The target was YjcQ, an uncharacterized protein from Bacillus subtilis.

Target sequence: MNKDKLRYAILKEIFEGNTPLSENDIGVTEDQFDDAVNFLKREGYIIGVHYSDDRPHLYKLGPELTEKGENYLKENGTWSKAYKTIKEIKDWIK

The site joined two parts of the target chain: an N-terminal patch including M1, N2, K5, I26 and G27, and a C-terminal helical stretch from W79 to I93. That stretch offered hydrophobic I86, I89, W92 and I93 among charged K81, E88 and K90. The binder was a three-helix minibinder of 77 residues.

Starting sequence: SKAKMAEAKKKMARIIPEFAKSFKIWKKSGSKKEKEAAHKKLEELFRDVVDLWLNGLPDSEVDKLVAAFYKAIDAAQ

Predicted starting complex, target first:
């Protein structure tokens, strides 16, 4: 599994203000989501992560990209088109 | 990796008609039970698309898959 693509997707959603955000919104497992969020927090890409029941949560208020997180989106912008079209499928089936 | 790509494209070919069928049922069935089952299937198919993208399906193939889904959406409306 390409962990960098999942990290991109989570950063993109937070950047666009699409919180609260969970694994079901992205279409991955709890473990995949939590691993990615823990990485993003630990490595300084995001702030405002809250922990409950031994899991990270991206609540409606609080989550925010750092400058490092914003730079990650710029550097990996080639994934923007594919991710946008995948996300639009989710919007259609809501 | 060549074998994994062939497997991914084969799964993609199965997903497209399943999406078209389930989306039509979700939008047009008179049965609440059928609509709920179809919606659950659509959510499973969405997770399958994400899994394919994360596990090596090239972005160009994702574009084809999504275009097929839009065609199915348009046909059902």
């Amino acid at each position: 599994m390409n962990k960098d693509k999942l990290r991109y997707a989570i950063l993109k959603e937070i950047f666009e203000g699409n919180t609260p955000l969970s694994e079901n919104d992205i279409g991955v497992t709890e473990d995949q989501f939590d691993d990615a969020v823990n990485f993003l927090k630990r490595e300084g890409y995001i702030i405002g992560v809250h922990y409950s029941d031994d899991r990270p949560h991206l609540y409606k208020l609080g989550p925010e990209l750092t400058e490092k997180g914003e730079n990650y989106l710029k550097e990996n912008g080639t994934w923007s088109k594919a991710y946008k079209t995948i996300k639009e499928i989710k919007d259609w089936i809501k | 990796s060549k074998a994994k790509m062939a497997e991914a494209k084969k799964k993609m070919a199965r997903i497209i008609p399943e999406f078209a069928k389930s989306f039509k049922i979700w939008k047009k069935s008179g049965s609440k039970k059928e609509k709920e089952a179809a919606h659950k299937k659509l959510e499973e198919l969405f997770r399958d698309v994400v899994d394919l993208w994360l596990n090596g399906l090239p972005d160009s193939e994702v574009d084809k898959l999504v275009a097929a889904f839009y065609k199915a959406i348009d046909a059902a409306q």

All structures and binding outcomes described here were predicted by a model, not measured. Each variant was built from, and compared with, the working design, meaning the best sequence up to that point.

## Variant 1: positions 46, 50 and 53

F46→Y, V50→L and W53→F all lay on binder helix 2. F46 had touched target I26, G27, I86, I89 and K90, V50 had met G27, and W53 had rested among K5, W79, Y83 and I86.

Computed binding fell sharply. Y46 hydrogen-bonded to the backbone of target I26, which L50 also reached, but F53 lost target W79. Two other binder residues left target I86, so looser packing may have outweighed the new bond.

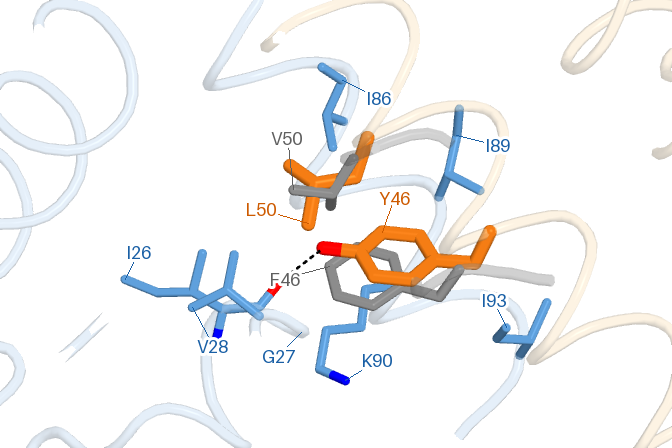
F46→Y and V50→L near target I26, G27 and I86, with old side chains gray, new ones orange and target residues blue. Throughout, dashed lines are the polar contacts of just the one model drawn; only those that persist from model to model count as bonds in the text.

## Variant 2: positions 26, 50 and 55

Here V50→L accompanied W26→A and N55→D. Binder W26, on helix 1, had covered target W92, I93 and K94, while N55 had hydrogen-bonded to the backbone of target M1.

The result was a large drop in computed binding. A26 made no lasting contact, D55 lost the hydrogen bond, and L50 shifted to target I26 and I86. Alanine cannot replace an aromatic surface, nor can aspartate donate a bond as an amide does, so both losses plausibly mattered.

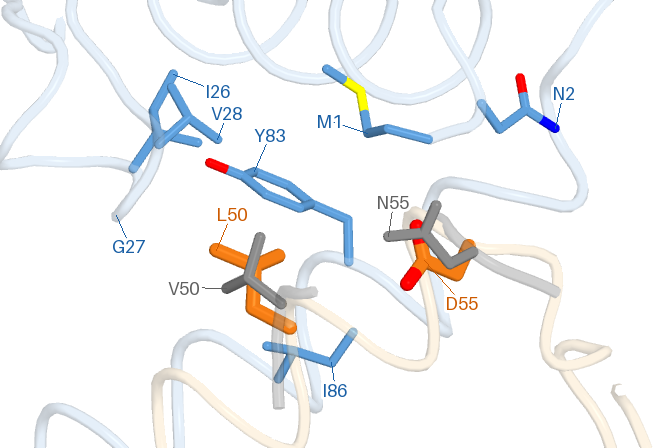
V50→L and N55→D near target M1, N2, I26 and I86.

## Variant 3: positions 26 and 53

W26→A and W53→F replaced two binder tryptophans, one beside target W92 and I93, the other beside target K5 and W79.

Computed binding went down steeply. The model could not place this binder reliably, leaving no new contacts to interpret. Shrinking two separate anchors may have left too little to hold it.

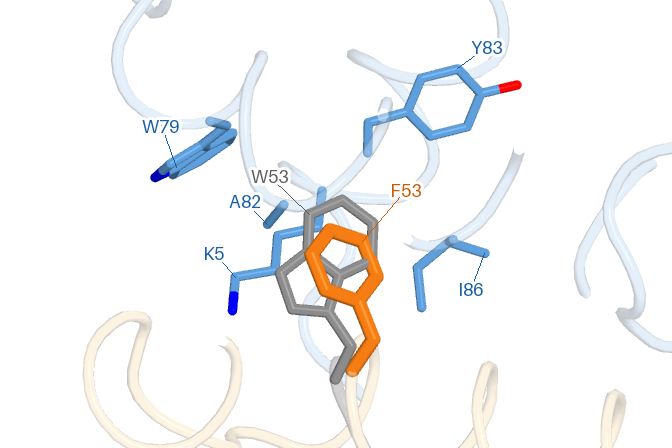
W53→F near target K5, W79, Y83 and I86.

## Variant 4: positions 53 and 66

W53→L removed the ring lying against target W79, Y83 and I86. With it came V66→F on helix 3, where valine had touched target T85 and I89.

Computed binding was far lower. L53 kept a backbone hydrogen bond to target K5 but packed only against T85, while F66 met target E88 and W92. Leucine probably could not fill the tryptophan's space, though the bulkier F66 may have contributed.

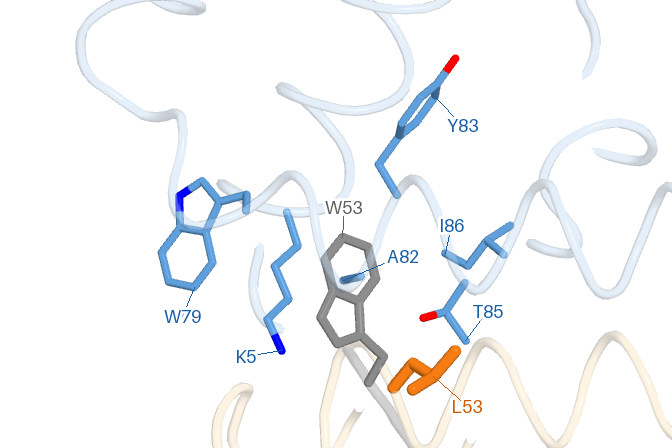
W53→L near target K5, W79, Y83 and T85.

## Variant 5: positions 26, 62 and 77

This variant combined W26→F, V62→W and Q77→M. W26 had spanned target W92 to K94, V62 on helix 3 had touched target I86, and the terminal Q77 had leaned on target W92.

Computed binding rose slightly, and all three mutations entered the working design. F26 retained target I93, W62 covered A82 as well as I86, and M77 had no stable partner. Binder F23 and F69 also picked up target W92. The broader ring at 62 may have helped, but it was not tested alone.

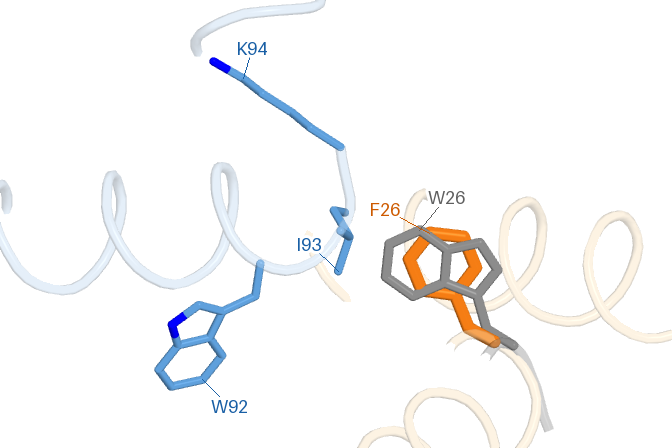
W26→F beside target W92, I93 and K94.

## Variant 6: positions 43, 46 and 54

Helix 2 received E43→V, F46→Y and L54→M. E43 had only grazed target I93, F46 had bridged the two parts of the site, and L54 had packed against target M1, K5 and L6.

Computed binding held about level, so the working design stayed. V43 remained peripheral, Y46 bonded to the backbone of target I26, and M54 added target V28. Binder R47 also gained two hydrogen bonds. Exposed polar bonds compete with water, which may explain why they brought no clear benefit.

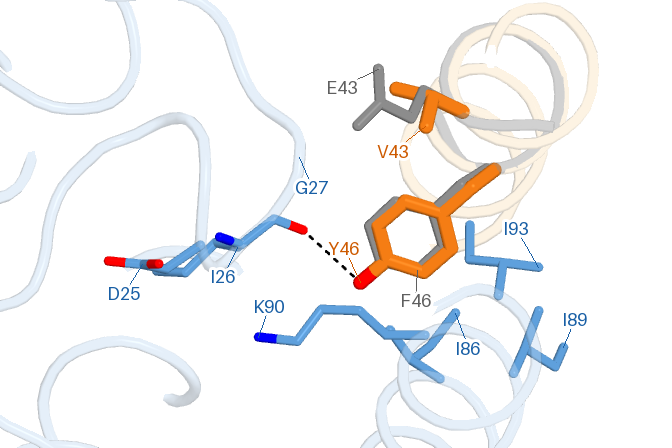
F46→Y and E43→V near target I26, K90 and I93.

## Variant 7: positions 46 and 62

F46→H and W62→M altered two rings that shared target I86. F46 had also reached target I26, G27, I89, K90 and I93, and W62 had covered A82.

Computed binding went down. H46 kept only target I89 and K90, and M62 hardly reached A82 or I86. A smaller, polar ring and a flexible chain probably covered this hydrophobic surface less well.

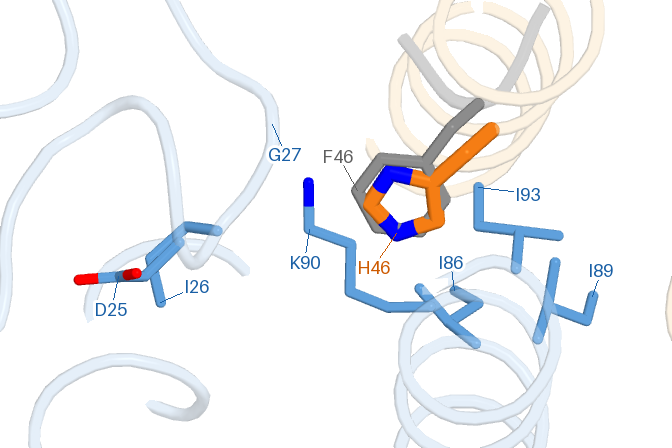
F46→H near target I26, I86, I89 and K90.

## Variant 8: positions 63 and 66

D63→E and V66→H sat a turn apart on helix 3. In the working design, D63 had just brushed target K81, and V66 had touched target T85.

Computed binding went up, and both mutations were carried forward. H66 still packed against target T85 and added a hydrogen bond to E88, whereas E63 made no persistent contact. Histidine seemed to suit this polar edge, although its effect was not isolated.

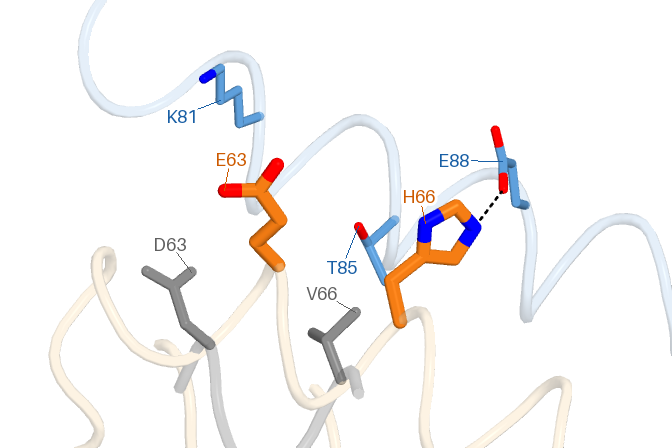
V66→H and D63→E beside target K81, T85 and E88.

## Variant 9: positions 39, 49 and 59

The mutations were H39→F, V49→L and D59→E. On helix 2, H39 had hydrogen-bonded to the backbone of target I93, and V49 had skimmed I86 and I89. On helix 3, D59 had formed a salt bridge with target K5 and a hydrogen bond with W79.

This combination lowered computed binding. L49 packed against target I89 and E59 kept the salt bridge, but both hydrogen bonds disappeared. Binder F46 also lost several contacts, perhaps because the larger L49 crowded it.

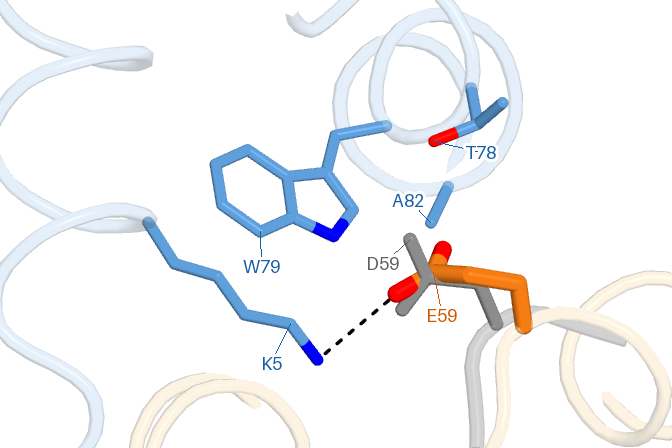
D59→E near target K5, W79 and A82.

## Variant 10: positions 39 and 70

H39→F was paired with Y70→W. H39 had bonded to the backbone of target I93, and Y70 on helix 3 had lain against target W92.

A steep fall in computed binding followed. W70 touched both target I89 and W92, but F39 could not make the histidine's bond, and binder F19, F46 and W53 each lost a contact while other contacts formed. The missing bond probably hurt, though the contacts did not explain the size of the fall.

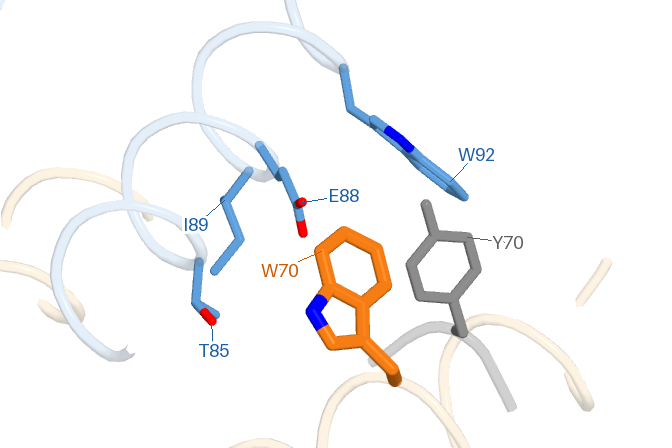
Y70→W near target E88, I89 and W92.

## Variant 11: positions 69 and 73

F69→L and I73→V made two hydrophobic residues of helix 3 smaller. Both had touched target W92, and F69 had also met I89.

Computed binding increased, and the pair joined the working design. L69 kept target I89 and V73 kept W92. Elsewhere, binder V50 reached target I86 and binder W53 regained W79, although D59 lost its salt bridge to target K5. The smaller side chains may have let helix 2 settle more favorably.

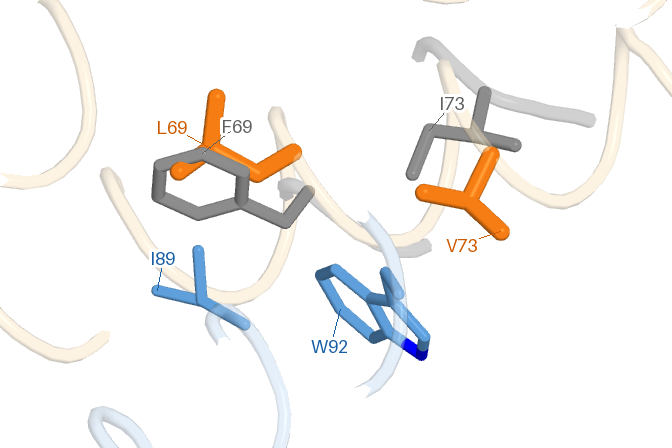
F69→L and I73→V beside target I89 and W92.

## Variant 12: positions 39 and 66

H39→W and H66→S replaced the histidines that had bonded to the target's I93 backbone and E88, respectively.

Computed binding declined. W39 preserved the backbone bond. S66 bonded to target T85 but no longer reached E88, which binder Y70 took up. Serine's lesser reach and packing were a plausible cause, though the bulk of W39 could not be excluded.

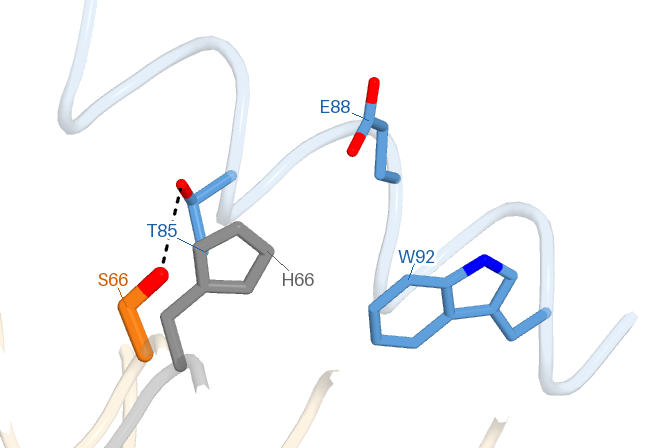
H66→S near target T85, E88 and W92.

## Variant 13: positions 46 and 53

F46→Y and W53→F were combined, this time leaving V50 unchanged. F46 had linked target I26 and G27 to the C-terminal stretch, and W53 had contacted target K5, W79, A82, Y83 and I86.

Computed binding dropped far below that of the working design. Y46 bonded to the backbone of target I26 but lost I89, F53 lost target W79, and binder V50 lost its packing. Since Y46 was tolerated in variant 6, the smaller ring at 53 was the likelier cause.

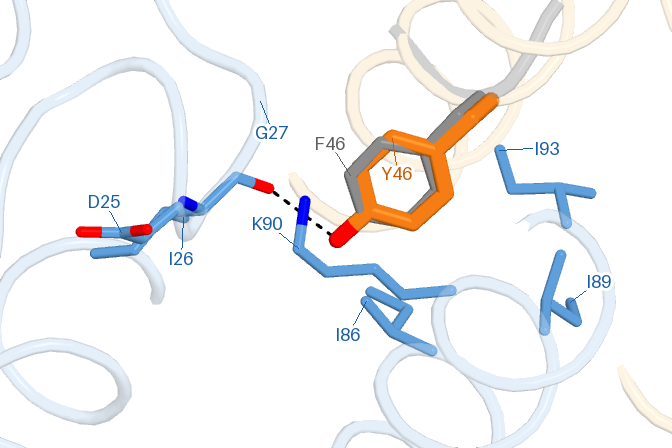
F46→Y near target I26, G27, I89 and K90.

## Variant 14: positions 53 and 62

W53→E and W62→S put polar side chains in place of two tryptophans that had both covered target A82 and I86.

Computed binding went down by a wide margin. E53 touched only target A82, and S62 merely skirted K81 and T85. Losing both rings, and placing a charge by a largely nonpolar surface, probably cost more than a new salt bridge from binder E43 to target K90 could repay.

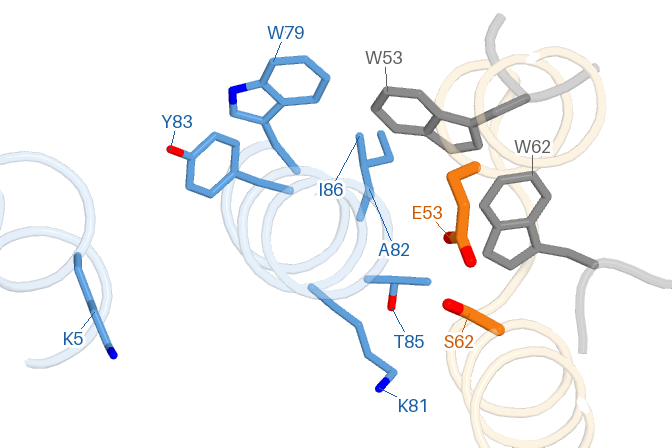
W53→E and W62→S near target K5, W79, A82 and I86.

## What the target wanted

The best design was variant 11, with computed binding far above the start. It carried W26→F, V62→W, D63→E, V66→H, F69→L, I73→V and Q77→M.

Final sequence: SKAKMAEAKKKMARIIPEFAKSFKIFKKSGSKKEKEAAHKKLEELFRDVVDLWLNGLPDSEWEKLHAALYKAVDAAM

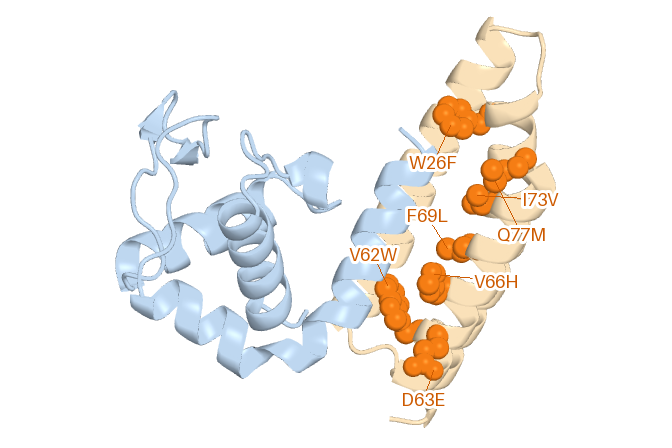
The final complex, with the target pale blue, the binder pale orange and side chains that differ from the start as orange spheres.

The predictions favored an aromatic core on binder helix 2: F46 bridging target I26 and G27 to the C-terminal isoleucines, and W53 among target K5, W79, Y83 and I86. Every variant that replaced W53 fared far worse, though each also carried other mutations. Binder L54 and N55 held the target's N-terminus, while aromatic F26 and W62 extended the packing over target I93 and I86.

At the edges, the predictions favored side chains able to donate hydrogen bonds, with H39 reaching the target's I93 backbone and H66 reaching target E88. Modest aliphatic residues at binder 69 and 73 suited target I89 and W92. Within the combinations tried, the predictions disfavored alanine at binder 26, histidine at 46, smaller or charged residues at 53, methionine or serine at 62, and larger rings at 39 and 70.